The target was an HPt domain-containing protein from Alphaproteobacteria.

Target sequence: MAFEEYKAEISLLLSQISGDPGNAHEIQMRLHTLFGTMRAEGLPVPEDLKTLEAELEESFGPAAPKT

Starting binder: MSLEEAKALREINIKGLIDVKKLIKDTEKAIKILEKAMKEAKKRGDKEQYEIAKDWYEYTKRHNKGFKEIAIMHKRFIKDFEELIKELQ

Co-folded model of the target and the binder:
Amino acid sequence: MAFEEYKAEISLLLSQISGDPGNAHEIQMRLHTLFGTMRAEGLPVPEDLKTLEAELEESFGPAAPKT
Amino acid sequence: MSLEEAKALREINIKGLIDVKKLIKDTEKAIKILEKAMKEAKKRGDKEQYEIAKDWYEYTKRHNKGFKEIAIMHKRFIKDFEELIKELQ
């Protein structure tokens, strides 16, 4: 997958969080897999995407509190 | 990537930016409410309610920070797709 196609997929996934934040945990996991795929294909991950990846995992990786 | 795809992705990020700015505003309001709830529970010694409020406070703070990072990326992608549109025209 070309790098522009990864940006496209990231845009779609981020817009899903932005439009429906109840899915944030699930979408973060899909983004995590996508970043892993980029690395497996040997694509260098830009620093701003590395920052995004780390922040999304910290922000949305934990499950919602139980009540 | 086609010109039409680049235009659509630019628009997706513009809408996403509008949406996520509202989430940032809403989560900041919720954080203030939860801070007050924690202080009041602590004052009255309600340990159970304090821990419930604290868990939601920490969750909301993490989400607020994540939304701020998403906003930054929407802005960068808007610029990236604008440049791609110019190249494809």

Nothing was measured; all structures and binding outcomes were computed.

## Round 1: R62V

Binder R62, in helix 2, lay against target S59 and P62 and made a backbone hydrogen bond with S59. Against the starting design, the first reference, R62V was predicted to bind equivalently. Valine lost P62 but kept both S59 contacts, so the charge seemed dispensable.

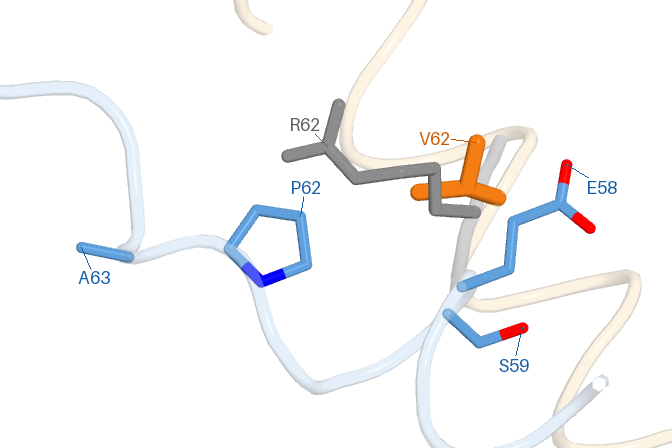
R62V near target S59 and P62, with the old side chain gray, the new one orange and target residues blue. These views use one predicted model apiece and draw its polar contacts as dashes; the description keeps to bonds found in a majority of the models.

## Round 2: R62I, E69Q

R62 was replaced together with E69, which rested on target E55. The pair raised predicted binding and became the reference. I62 kept arginine's contacts, while Q69 added target L52. Removing a negative charge beside target E55 plausibly relieved repulsion, though this round could not separate the substitutions.

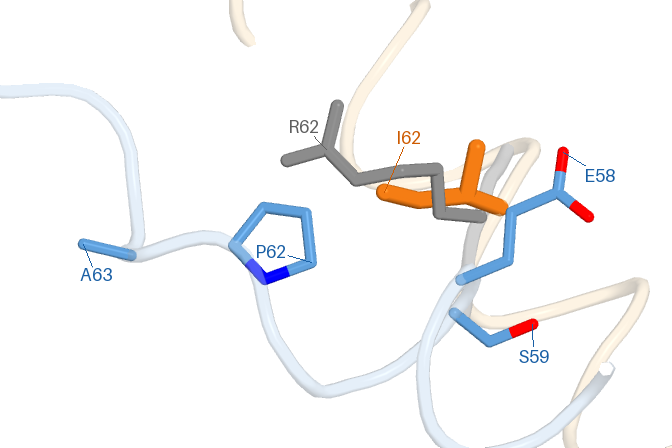
R62I beside target S59 and P62.

## Round 3: I12V, D19G, D80N

In helix 1, I12 grazed target S11, L12 and S15, and D19 touched target S18 and G19; in helix 2, D80 formed a salt bridge with target K7. Binding was tentatively predicted to fall. V12 sat closer to target S11 and L12, but glycine surrendered most of D19's contact, and N80 made only a hydrogen bond. Either loss could have been responsible.

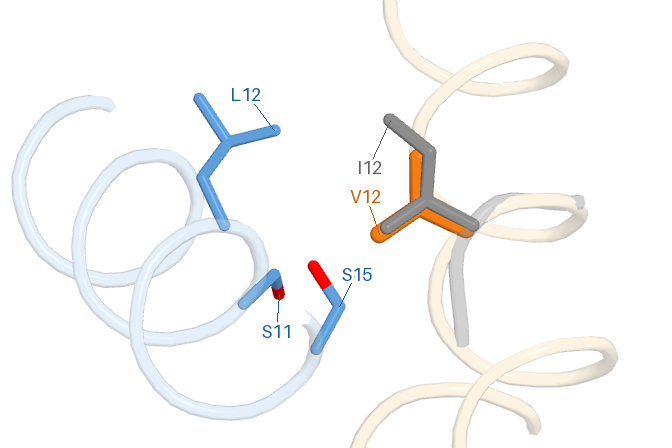
I12V near target S11, L12 and S15.

## Round 4: L84A

Binder L84 only brushed target E4. The variant's modelled binding was judged equivalent to the reference's, and it was not kept. Alanine made no lasting contact, suggesting that leucine had contributed little.

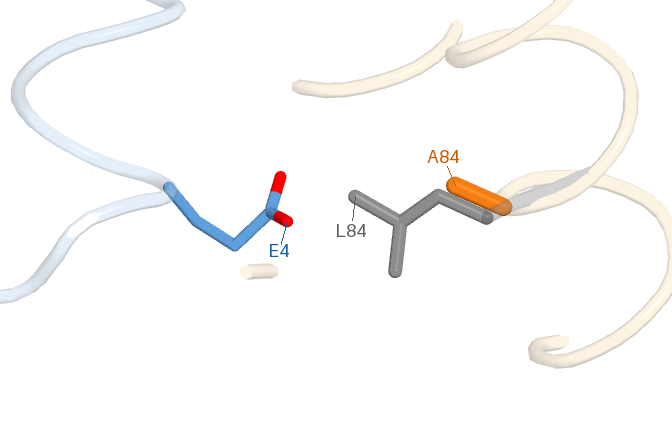
L84A near target E4.

## Round 5: L9Y, I70L, R76K

Binder L9 touched target A8, I70 nestled among target L14, I17, L56 and F60, and R76 paired with target D48. Here the substitutions lowered predicted binding. All those partners remained and Y9 added target L12, but binder Q69 lost target L52 and binder M73 lost target D48. Leucine's different branching may have fitted the hydrophobic patch less well.

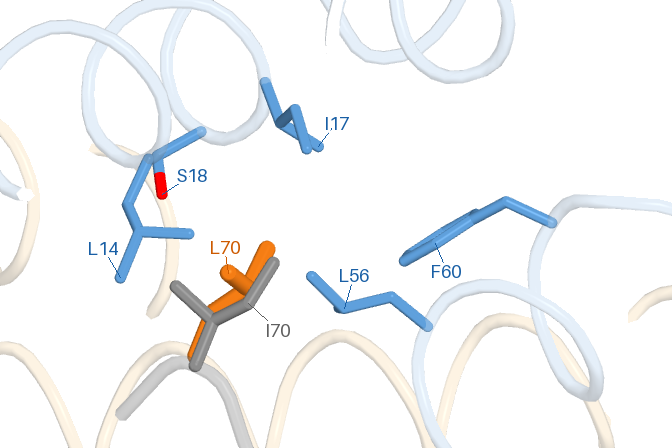
I70L among target L14, I17, L56 and F60.

## Round 6: I62R

Binder I62 contacted target S59 and P62. With arginine restored, binding was tentatively predicted to improve, giving a new reference. The contacts at 62 were unchanged and did not explain the gain. Only E69Q now distinguished this design from the start, so that substitution was beneficial by itself in the model.

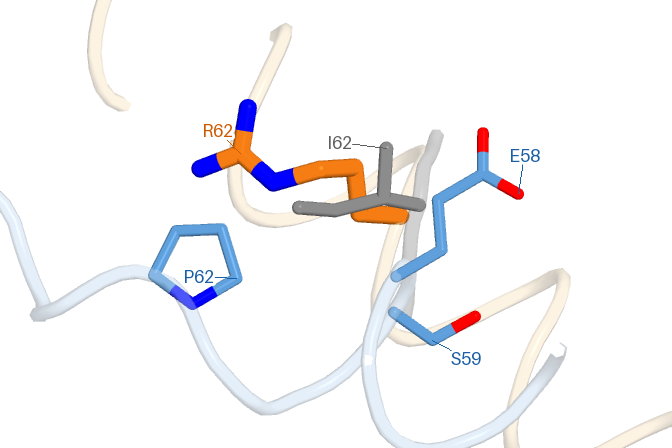
I62R near target E58, S59 and P62.

## Round 7: L23N, M73T, R76K

Binder L23 touched target I17 and S18, M73 lay on target L14, L49 and L52, and R76 bridged to target D48. The variant's predicted binding was judged better, and all three substitutions were carried forward.

N23 hydrogen-bonded to the backbone of target S18 and touched P21. T73 kept target L14 and L52, while K76 retained the salt bridge despite lying near positive target K7. The new hydrogen bond may have secured helix 1, but no substitution was tested alone.

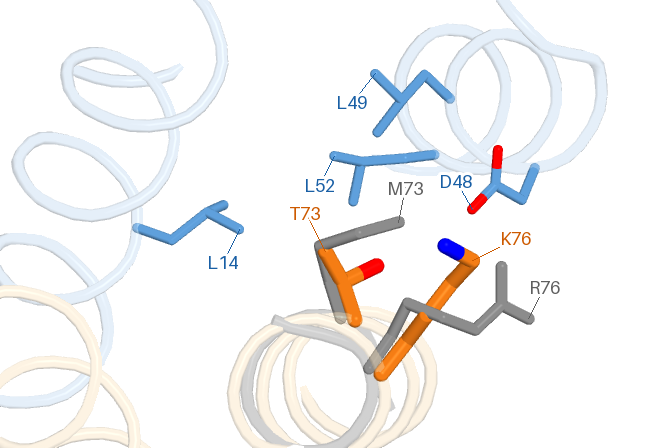
M73T and R76K beside target L14, D48, L49 and L52.

## Round 8: K65T, F77D

Binder K65 formed salt bridges with target E55 and E58, and F77 covered target K7, I10 and L49. These substitutions sharply lowered predicted binding. The model could not place the variant reliably. Losing the salt bridges and putting a carboxylate against hydrophobic side chains were both plausible causes.

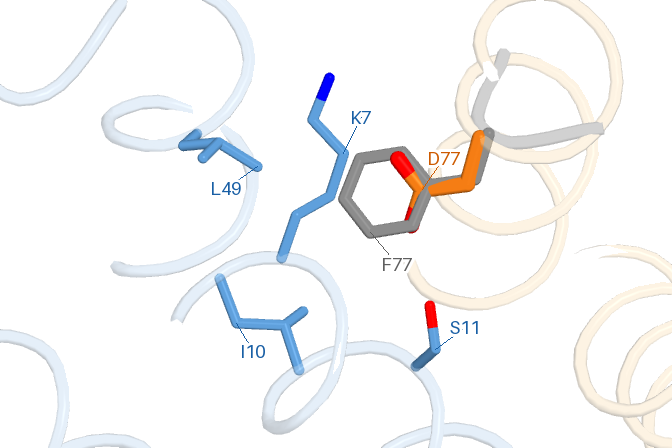
F77D overlaid on the reference pose, near target K7, I10 and L49.

## Round 9: T73V

Binder T73 sat against target L14 and L52. Binding after T73V was tentatively predicted to decline. The similarly sized valine kept both contacts, yet binder D19 lost target S18 and G19, and binder N23 lost its hydrogen bond. Nothing local explained why removing the hydroxyl mattered.

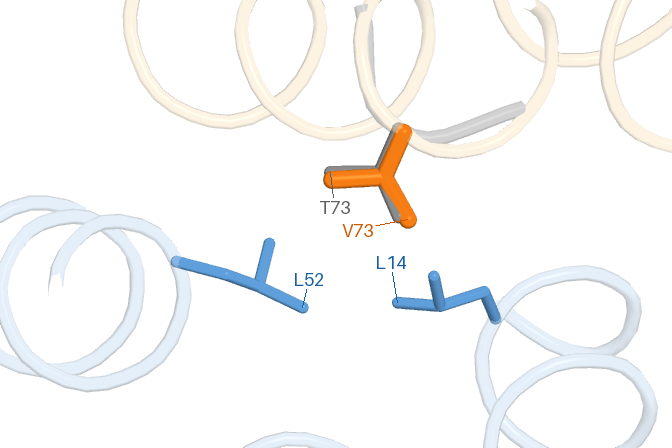
T73V against target L14 and L52.

## Round 10: N13Y, K65L, K76R

Binder N13 hydrogen-bonded to target S11, K65 paired with target E55 and E58, and K76 with target D48. Modelled binding was judged far worse than the reference's, and no dependable complex emerged. Arginine had served at 76 before, so suspicion fell on tyrosine's bulk or the second removal of K65's charge.

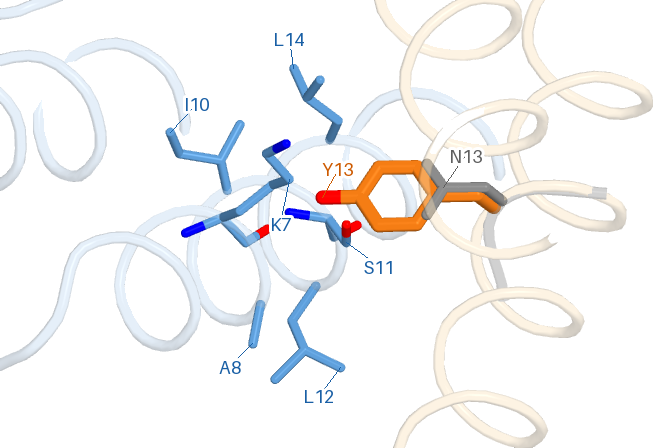
N13Y overlaid on the reference pose, near target A8, S11 and L14.

## Round 11: L9F

Binder L9 rested on target A8. L9F kept predicted binding steady and was not adopted. The ring also reached target L12, but extra contact at this edge apparently added little.

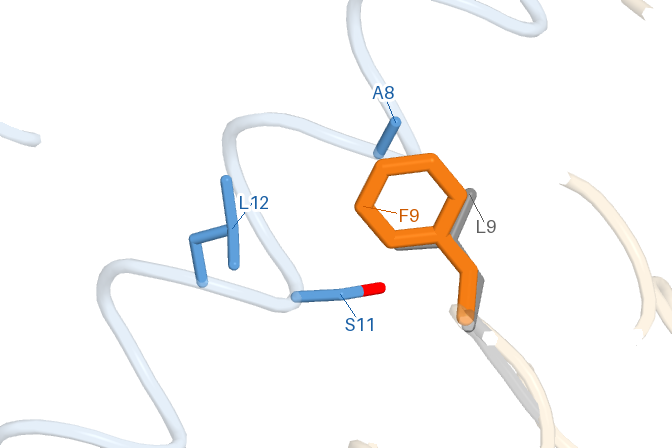
L9F near target A8 and L12.

## Round 12: N13Q, N23S, F67Y

Binder N13 and N23 hydrogen-bonded to target S11 and S18 respectively, and F67 lay against target I17, P21 and F60. Binding was tentatively predicted to drop steeply. Both hydrogen bonds survived, but S23 lost target P21, and Y67 traded target I17 and P21 for S18. The added hydroxyl may have displaced the ring from its nonpolar seat.

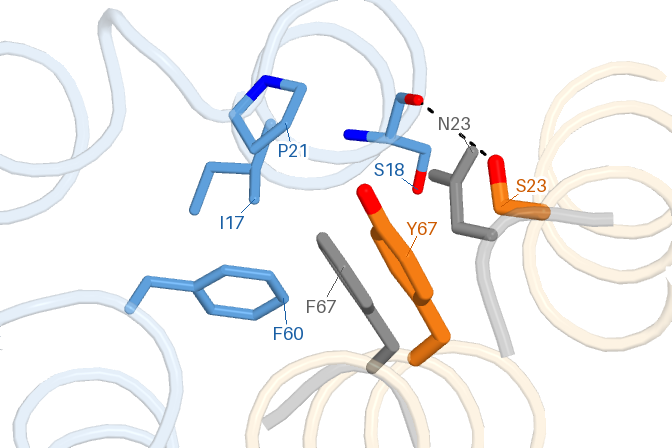
F67Y and N23S around target I17, S18, P21 and F60.

## Round 13: N23Y, G66N, L84K

Binder N23 bonded to the backbone of target S18, G66 made a backbone hydrogen bond with target S59, and L84 skimmed target E4. Predicted binding was judged far worse. K84 gained a salt bridge to target E4, but Y23 lost the hydrogen bond. N66 pressed against target E55, L56 and S59, while binder D55 and W56 lost target P65. A side chain at 66 may have pried the chains apart.

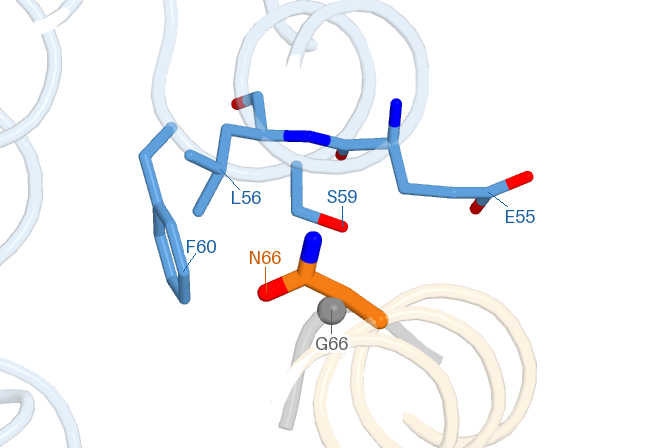
G66N against target E55, L56 and S59.

## Round 14: M1Q, N13Q, F67Y

Binder M1 touched target E4, N13 bonded to target S11, and F67 contacted target I17, P21 and F60. Here predicted binding fell. Q1 scarcely reached target E4, Q13 gained contact with target S11, and Y67 again lost target I17. That repeated loss implicated tyrosine, although N13Q accompanied it both times.

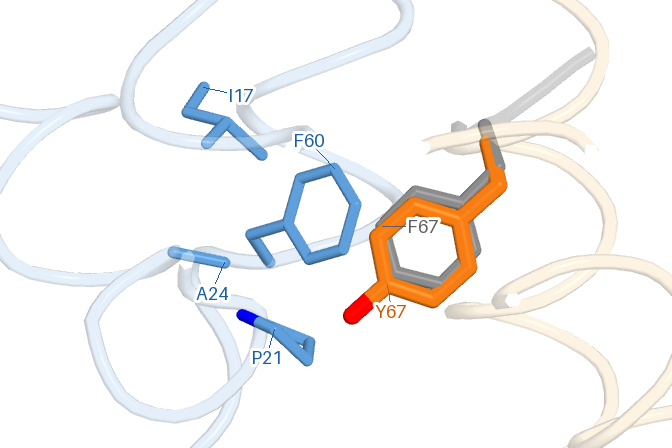
F67Y near target I17, P21 and F60.

## Round 15: L84I

Binder L84 lay at the fringe of target E4. Binding after L84I was tentatively predicted to be unchanged, and the reference stayed. Like alanine, isoleucine made no persistent contact. Binder K65 lost its bridge to target E58, suggesting that this pairing was not essential.

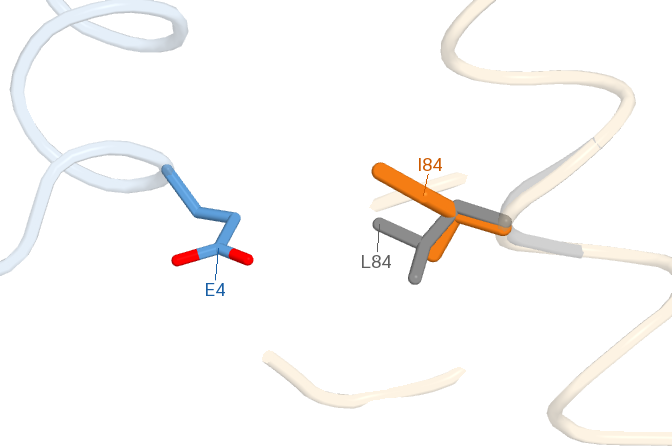
L84I near target E4.

## Round 16: M1Q, K76Q, F81H

Binder M1 touched target E4, K76 paired with target D48, and F81 lay on target K7. Computed binding was judged far worse than the reference's. All three contacts faded or vanished. Losing the salt bridge and the ring's packing together probably loosened this end of helix 2.

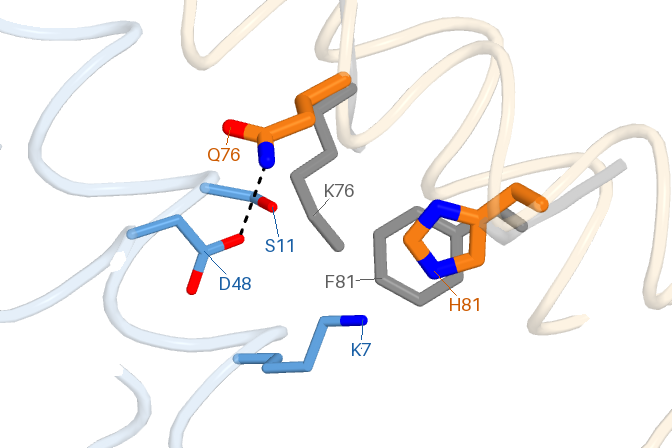
K76Q and F81H near target K7 and D48.

## Round 17: I52Y

Binder I52 just reached the target's terminal T67. I52Y left predicted binding level and was not kept. Tyrosine settled against that residue as binder W56 lost it, apparently exchanging one contact for another.

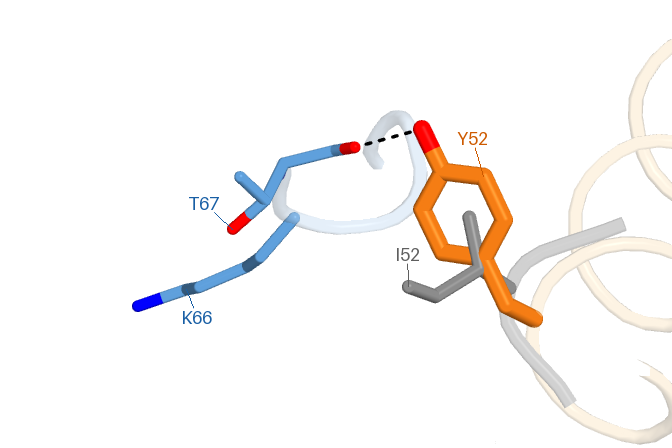
I52Y near target K66 and T67.

## The final design

The best design came from round 7. It carried L23N, E69Q, M73T and R76K, and was predicted to bind far better than the start, with a confidently modelled interface.

Final binder: MSLEEAKALREINIKGLIDVKKNIKDTEKAIKILEKAMKEAKKRGDKEQYEIAKDWYEYTKRHNKGFKQIAITHKKFIKDFEELIKELQ

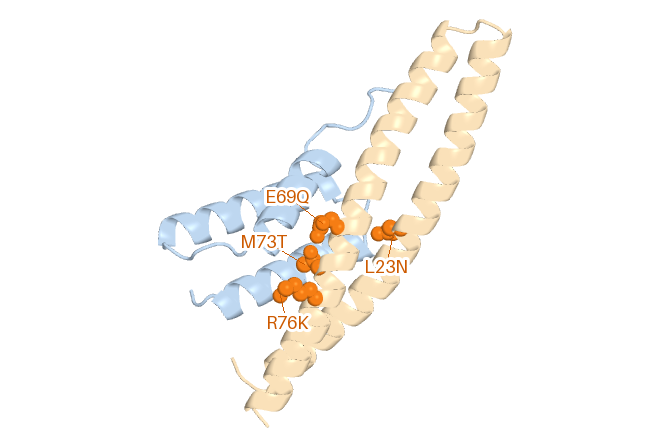
The final complex, with the target pale blue, the binder pale orange and the substituted side chains as orange spheres.

The predictions favored a hydrophobic core on binder helix 2: F67 and I70 against the patch formed by target L14, I17, P21, L56 and F60, with F77 and F81 near target K7. Threonine outperformed valine at 73, and glycine at 66 appeared to allow close approach.

Around that core, they favored complementary charges: binder K65 facing target E55, a positive residue at 76 facing target D48, and D80 facing target K7. Neutral glutamine suited 69, and arginine beat isoleucine at 62. On helix 1, the best design used asparagines at 13 and 23 to hydrogen-bond with target S11 and S18.

The predictions argued against removing those charges, adding bulk at 66, or making the aromatic positions more polar, although this evidence came from combined substitutions. Single changes at binder positions 9, 52 and 84 offered no predicted gain.